Reshaping a minibinder against a CsoR family regulator

A helical surface that mixes greasy and charged side chains poses a chemical problem: a binder must cover the nonpolar parts closely without stranding polar groups away from water. Here that surface belongs to a bacterial CsoR family transcriptional regulator, and the binder is a 68-residue miniprotein. All structures and binding effects described below are inferred by computation, and none has been observed in an experiment.

Target sequence: MAELSERRRERSHMEYRNLMNRLKRIEGQIRGIEGMLEKDAYCPDILIQVSSVNSALNSFNKELMASHIRGCVANDIRNGDDEVIDELVKVMQKLMK

Starting binder sequence: QSFFSDEFKSDTVEDLADVIADYVAGDAESLRRVLDARARFRSGEIGWREAFYRIVDVPRAYARKLRA

This is the structural model for those sequences.
Amino acid sequence: MAELSERRRERSHMEYRNLMNRLKRIEGQIRGIEGMLEKDAYCPDILIQVSSVNSALNSFNKELMASHIRGCVANDIRNGDDEVIDELVKVMQKLMK
Amino acid sequence: QSFFSDEFKSDTVEDLADVIADYVAGDAESLRRVLDARARFRSGEIGWREAFYRIVDVPRAYARKLRA
């Protein structure tokens, strides 16, 4: 398991709600796949739903990163704290291996 | 292939360019470096990794000029 950062950043109420709603939708999609499997649904139909979940996760990733850049990165740069740049580089290297 | 989409990579480069260009807007050289990297990325001349690293280097260089 990758080690989690100790850093915490407050999100605006709107950003939090948007991100959480996206995640809740993904959870529901996965539960839908569970139901299809329980009913012995046709395998290609399940694979189509899995593809939809992958797309939703990619959309969530884009929103999460956009929120981070426009919030935490922007604020820290303006305060002269360029440690956020080093951390972003490290995260991108880990995620893009 | 990466798990993260080409759109994720492109959006990351664009968002960083916007944020950093705003930060360095008062310095013509620094602003030119950000906008040049973004333009070359948009044209396909450089890839997302090269654009990313060129753009994130700008605020550190800019901060050093301010302290010099």
């Amino acid at each position: 398991m990758a080690e989690l950062s100790e850093r915490r950043r407050e999100r605006s109420h709107m950003e939090y709600r948007n991100l959480m709603n996206r995640l809740k939708r993904i959870e529901g999609q996965i539960r839908g796949i569970e139901g299809m499997l329980e009913k012995d649904a046709y395998c290609p139909d399940i694979l189509i739903q899995v593809s939809s979940v992958n797309s939703a996760l990619n959309s969530f990733n884009k929103e999460l990163m956009a929120s981070h850049i426009r919030g935490c990165v922007a604020n820290d740069i303006r305060n002269g704290d360029d440690e956020v740049i080093d951390e972003l580089v490290k995260v991108m290297q880990k995620l893009m291996k | 292939q990466s798990f993260f989409s080409d759109e994720f990579k492109s959006d990351t480069v664009e968002d960083l360019a916007d944020v950093i260009a705003d930060y360095v807007a008062g310095d013509a050289e620094s602003l030119r470096r950000v906008l040049d990297a973004r333009a070359r990325f948009r044209s396909g001349e450089i890839g997302w990794r090269e654009a990313f690293y060129r753009i994130v280097d700008v605020p550190r260089a800019y901060a050093r000029k301010l302290r010099a």

The binder meets the target with its N-terminal loop and helices 1 and 3. Each step makes one or more substitutions in the binder and compares the result with the baseline, the best design up to that point.

Step 1. F4L shrinks Phe4, a loop residue lying against target Asn61, Leu95 and Met96. The substitution is predicted to be harmless, though it earns no place in the baseline. Leucine keeps only the Leu95 contact, while binder Phe3, Ser5 and Glu7 find new partners. The loop seems able to rearrange around a smaller side chain.

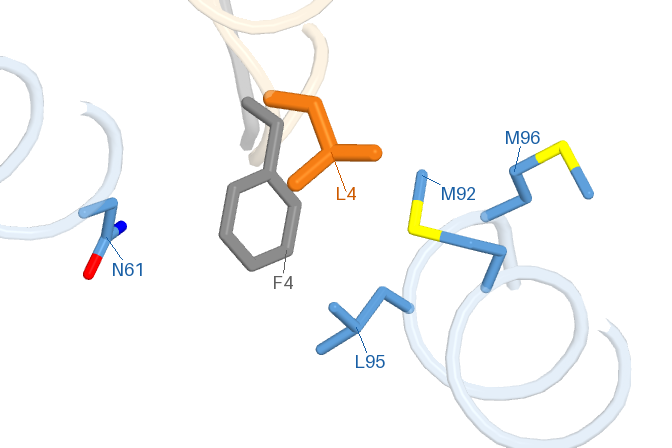
F4L near target Asn61, Leu95 and Met96, with the old side chain gray, the new one orange and target residues blue. Dashes in these pictures mark polar contacts in a single prediction; some don't hold up in repeat predictions, and the text doesn't count them.

Step 2. D15W/R49M alters both contacting helices. Asp15 in helix 1 touches target Ile69 and forms a salt bridge with Arg70, while Arg49 in helix 3 hydrogen-bonds to the backbone of target Met96. Computed binding drops sharply, and the pair is discarded. The model cannot place this binder reliably, so there are no new contacts to read. Lost polar pairing or the bulk of tryptophan could be responsible, and neither substitution can be blamed individually.

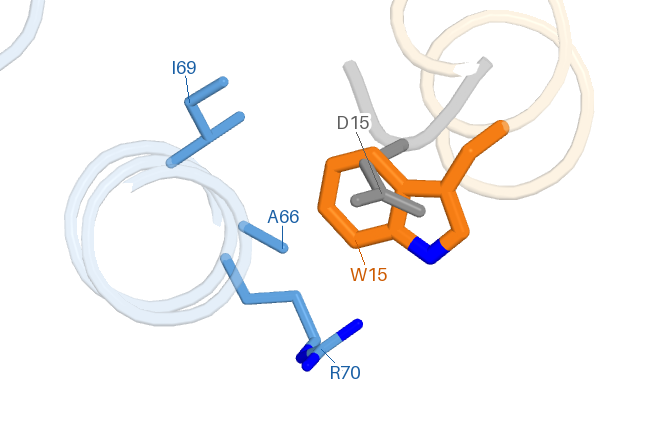
D15W with target Ala66, Ile69 and Arg70.

Step 3. K9F replaces Lys9 in helix 1, which rests on target Met96. Computed binding goes up, and this design becomes the baseline. Phe9 reaches target Met92 and Leu95 as well as Met96, and several neighboring contacts shift. An aromatic ring probably covers this nonpolar patch better than a flexible chain with a charged tip.

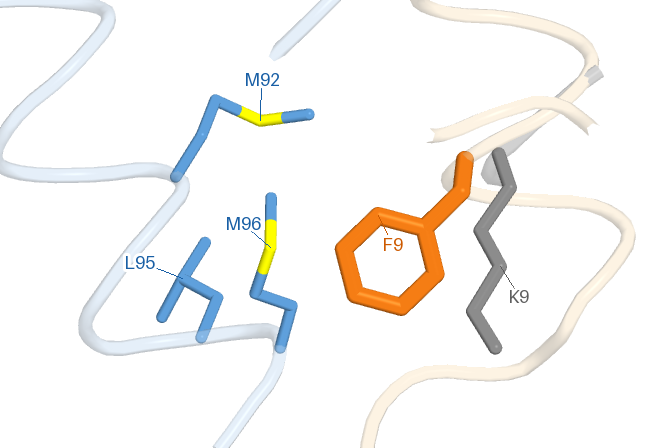
K9F with target Met92, Leu95 and Met96.

Step 4. R60Y removes Arg60 of helix 3, a salt-bridge partner of target Asp82 and Asp86. Predicted binding holds steady, so arginine stays. Tyrosine lies against target Ile85 and hydrogen-bonds to Asp86, which may compensate for the lost charge pairing.

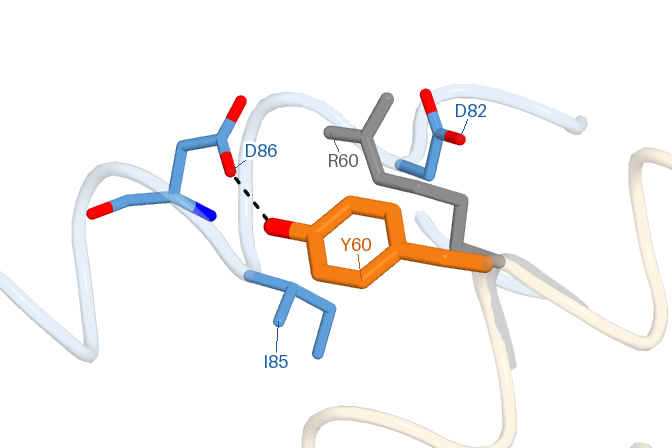
R60Y with target Asp82, Ile85 and Asp86.

Step 5. T12V exchanges a hydroxyl for a methyl group on Thr12, which sits in helix 1 against target Met65, Ile69 and Met92. The model finds little difference, and the baseline is unchanged. Valine retains Ile69 and Met92 but leaves Met65. Its shape is close to threonine's, and the extra hydrophobicity alone brings no evident gain.

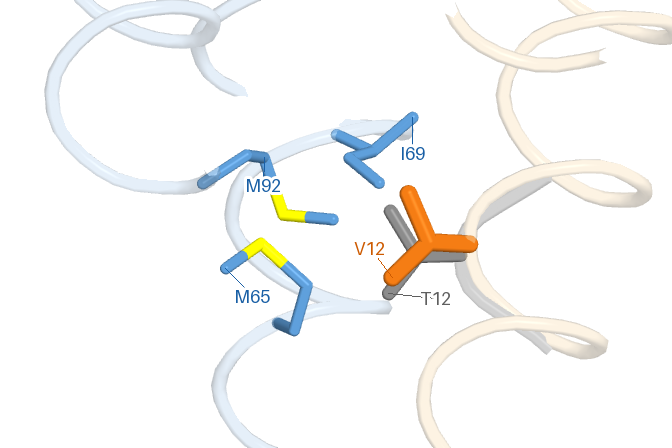
T12V with target Met65, Ile69 and Met92.

Step 6. D18E lengthens Asp18 in helix 1, another salt-bridge partner of target Arg70. This is predicted to be harmless and is not adopted. Glu18 makes no lasting contact with the target, so the bridge from this position looks dispensable, perhaps because Asp15 still pairs with the same arginine.

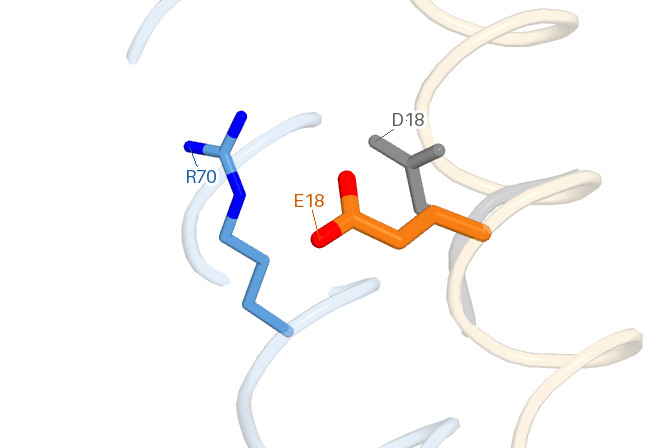
D18E with target Arg70.

Step 7. F8E puts an acid in place of Phe8, whose ring in helix 1 spans target Asn61, Lys62, Met65 and Leu95. Computed binding goes down, and phenylalanine is kept. Glu8 touches only Lys62. Binder Asp11 gains a salt bridge to that lysine and Phe4 reaches target Met65, but these apparently cannot replace the ring's broad coverage.

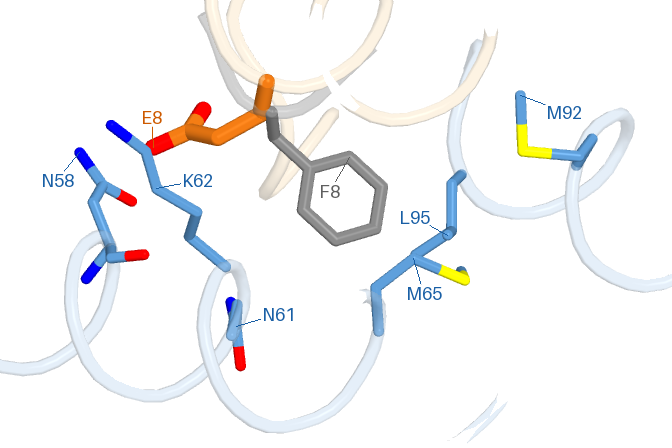
F8E with target Asn61, Lys62, Met65 and Leu95.

Step 8. F4H tries a smaller, more polar ring at Phe4, which now contacts target Asn61 and Leu95. The predicted effect is neutral, leaving the baseline as it is. Histidine preserves both contacts and adds a hydrogen bond to Asn61, suggesting that this loop position accepts polarity without profiting from it.

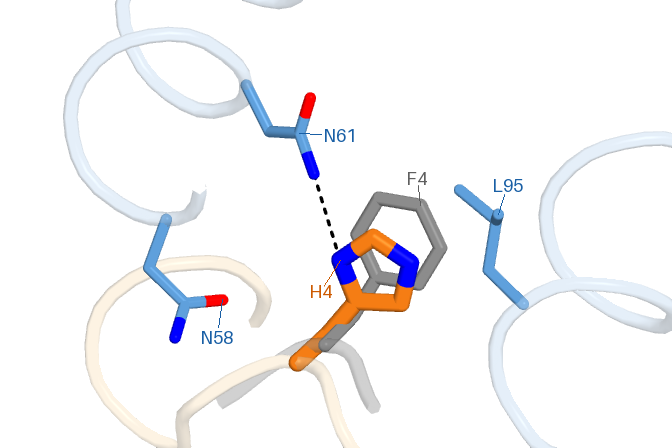
F4H with target Asn58, Asn61 and Leu95.

Step 9. F4H/Y23K combines that loop substitution with replacement of Tyr23, which lies in helix 1 against target Ile77 and Arg78. The combination is predicted to be harmful and is dropped. His4 now touches only target Leu95, while Lys23 meets Ala74 and Ile77 and brings its positive charge close to Arg78. Since F4H alone is tolerated, Y23K is the likelier cause, through charge repulsion and loss of the ring.

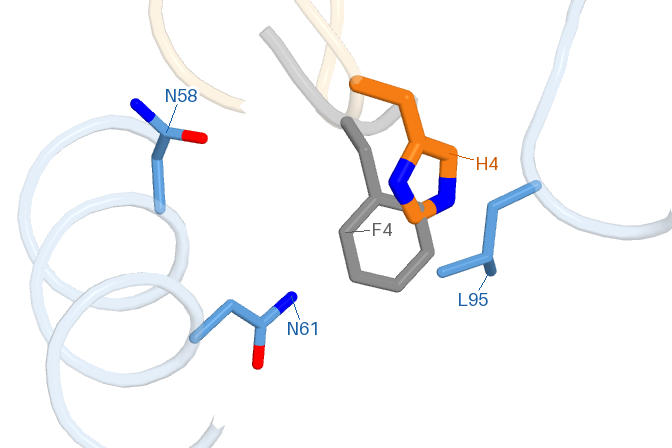
F4H with target Asn58, Asn61 and Leu95.

Step 10. F4M offers a flexible nonpolar chain where Phe4 meets target Asn61 and Leu95. Computed binding barely moves, and Phe4 remains. Methionine makes the same contacts, further evidence that an aromatic ring is optional here.

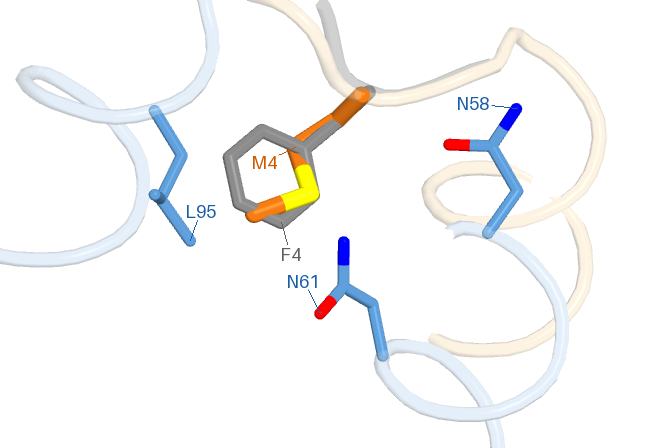
F4M with target Asn58, Asn61 and Leu95.

Step 11. F3Q makes the neighboring loop residue polar, replacing a ring that touches target Leu57. The substitution is predicted to be harmless but is not carried forward. Gln3 only grazes target Lys97, so the Leu57 contact probably contributes little.

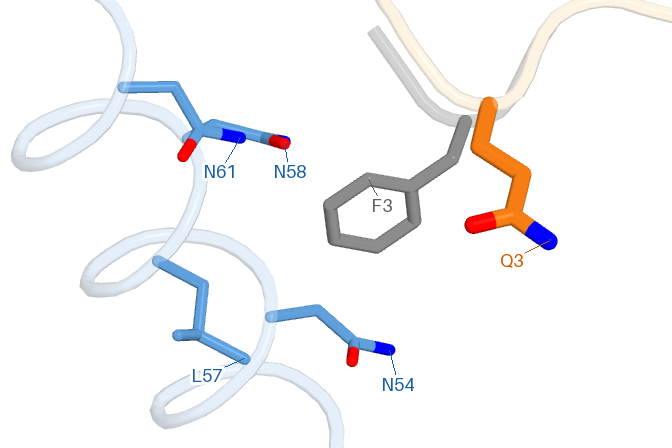
F3Q with target Asn54, Leu57, Asn58 and Asn61.

Step 12. T12Y introduces a large ring at Thr12, amid target Met65, Ile69 and Met92. Computed binding falls steeply, and the variant is rejected. Tyrosine touches the same residues, but contacts elsewhere are lost, including binder Val56 with target Ile85. Given that valine is tolerated, a plausible explanation is that tyrosine is too large and disturbs how the helices sit.

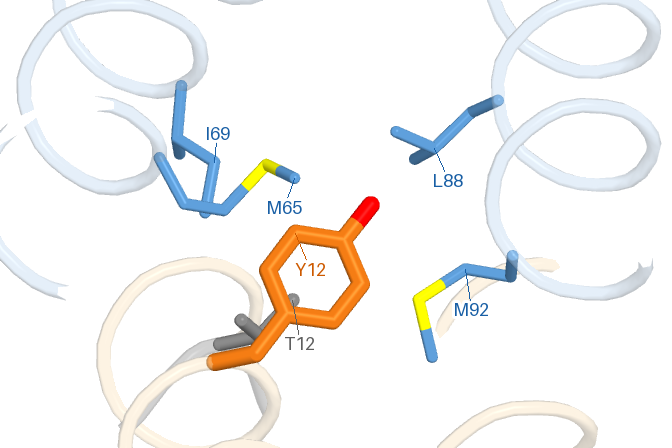
T12Y with target Met65, Ile69, Leu88 and Met92.

Step 13. F4Q/D11N changes Phe4, against target Asn61 and Leu95, along with Asp11 of helix 1, which brushes target Lys62. Predicted binding is essentially unchanged, and so is the baseline. Gln4 keeps both contacts and hydrogen-bonds to Asn61, while Asn11 stays at the fringe of Lys62. Neither the ring nor the charge appears essential.

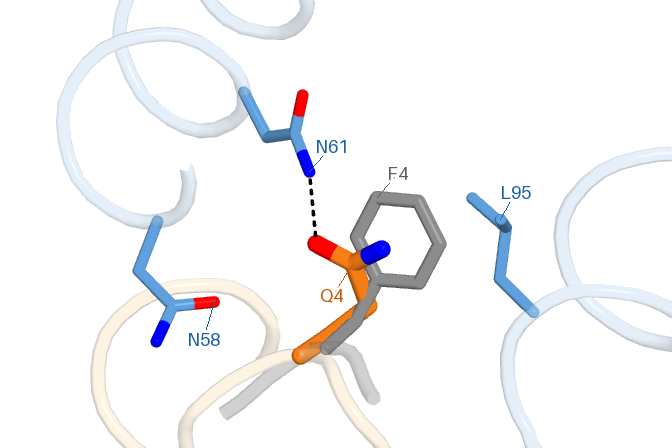
F4Q with target Asn58, Asn61 and Leu95.

Step 14. D15Q neutralizes and lengthens Asp15, which touches target Ile69 and pairs with Arg70. The model predicts harm, so aspartate stays. Gln15 contacts target Ala66 and Ile69 but forms no salt bridge. This charge pair seems to matter more than the one from Asp18, and its loss may also have contributed in step 2.

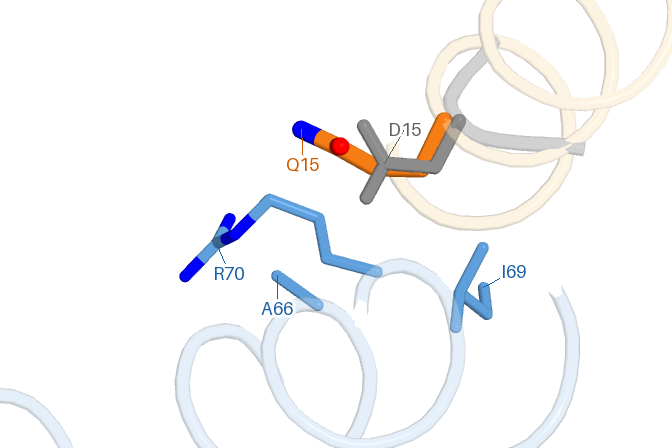
D15Q with target Ala66, Ile69 and Arg70.

Step 15. T12V/W48F revisits Thr12, against target Met65, Ile69 and Met92, and trims Trp48 in helix 3, which touches target Met96. Computed binding goes up, and both substitutions enter the baseline. Val12 contacts Ile69 and Met92 as in step 5, while Phe48 reaches both Met92 and Met96. T12V alone is neutral, which points to a better fit of the smaller ring, although the gain may need both changes.

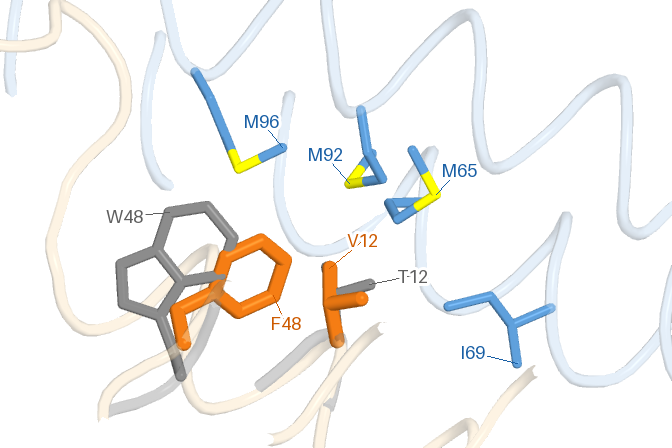
T12V/W48F with target Met65, Ile69, Met92 and Met96.

Step 16. R60L makes Arg60 nonpolar where it touches target Asp82 and forms a salt bridge with Asp86. The predicted result is a tie, and arginine is retained. Leucine rests on target Asp82 and Ile85. As with tyrosine, added packing may offset the missing charge.

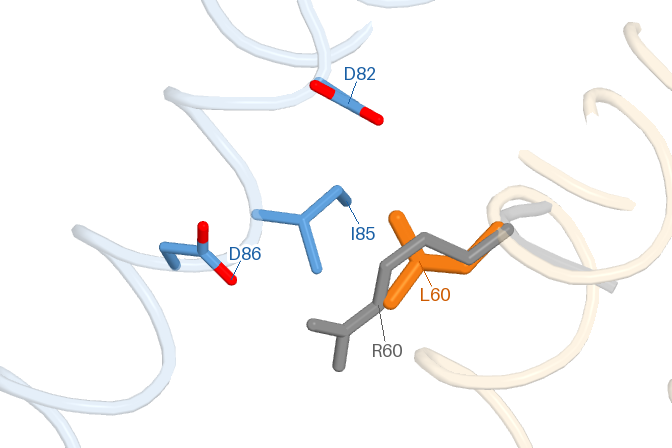
R60L with target Asp82, Ile85 and Asp86.

Step 17. P59F replaces Pro59 in helix 3, which only skims target Ile77 and Ile85. The substitution is predicted to be helpful and joins the baseline. Phe59 settles against both isoleucines and target Asp82, and binder Val56 gains contact with target Val89. The ring probably fills space that proline leaves open, and removing a proline may also steady the helix.

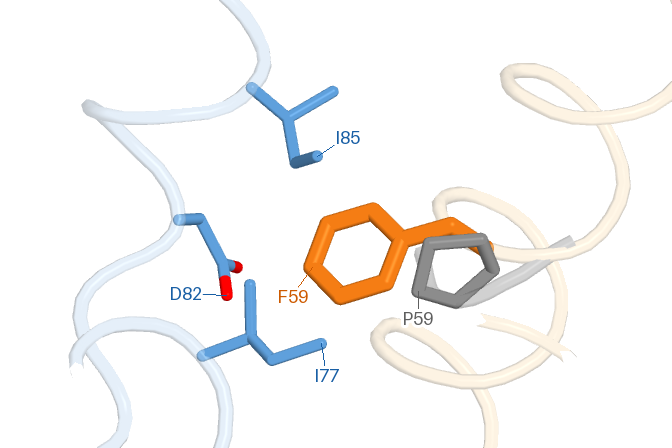
P59F with target Ile77, Asp82 and Ile85.

Step 18. L16E places a carboxylate at Leu16 in helix 1, which leans on target Leu88. Computed binding goes down by a wide margin, and leucine is kept. Glu16 loses Leu88 and scarcely reaches target Ile69. The likely cost is a charge in greasy surroundings, on top of the lost packing.

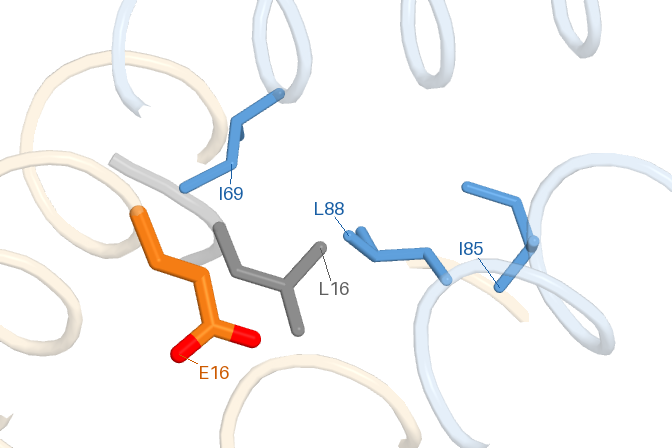
L16E with target Ile69, Ile85 and Leu88.

Step 19. F52Y adds a hydroxyl to Phe52, which lies in helix 3 against target Leu88, Val89 and Met92. This is predicted to be very harmful, and the baseline stands. Tyrosine keeps those contacts and even hydrogen-bonds to the Val89 backbone, but binder Leu16 loses target Leu88. The contacts alone hardly explain so large a drop; crowding or burial of the hydroxyl may be responsible.

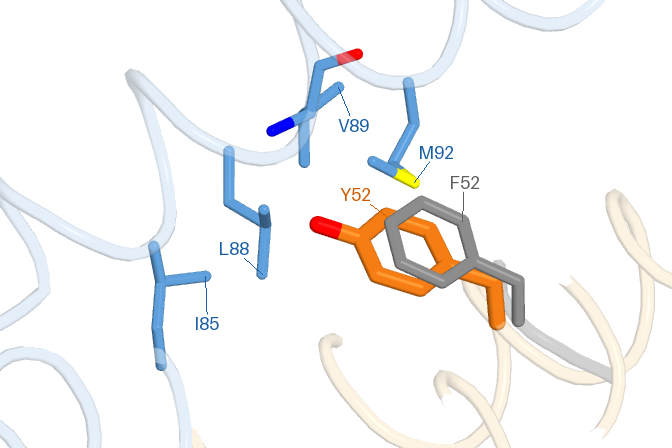
F52Y with target Ile85, Leu88, Val89 and Met92.

The best design overall is the baseline from step 17, carrying K9F/T12V/W48F/P59F. Its predicted binding is far better than that of the starting design, and its interface is modelled with confidence.

Final binder sequence: QSFFSDEFFSDVVEDLADVIADYVAGDAESLRRVLDARARFRSGEIGFREAFYRIVDVFRAYARKLRA

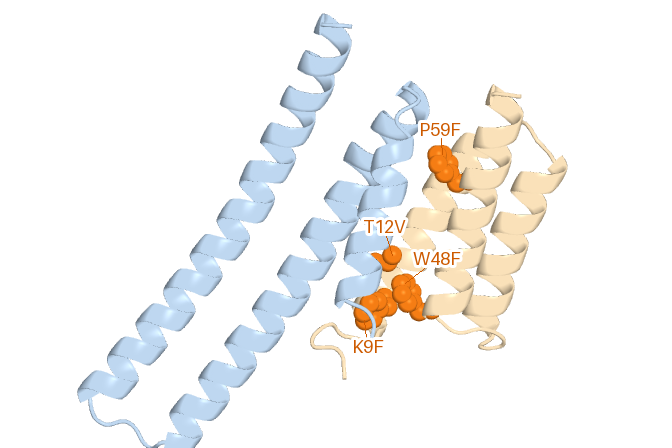
The whole final complex, with the target pale blue, the binder pale orange and side chains that differ from the start shown as orange spheres.

Against this target, the predictions favor closely fitted nonpolar side chains along helices 1 and 3. Phenylalanines at binder positions 8, 9 and 48 cover the region around target Met65, Met92, Leu95 and Met96, while Phe59 covers target Ile77 and Ile85. Between them, the favored arrangement has a small residue such as valine at binder position 12, leucine at 16 and an unmodified phenyl ring at 52.

Along the charged edge, the predictions favor aspartate at binder position 15 facing target Arg70, and tyrosine over lysine at 23 beside target Arg78. Binder positions 3, 4, 11, 18 and 60 tolerate the alternatives tried. The changes to avoid are an acid at 8 or 16, a bulky ring at 12, a hydroxyl on the ring at 52, loss of the charge at 15 and, probably, a positive charge at 23.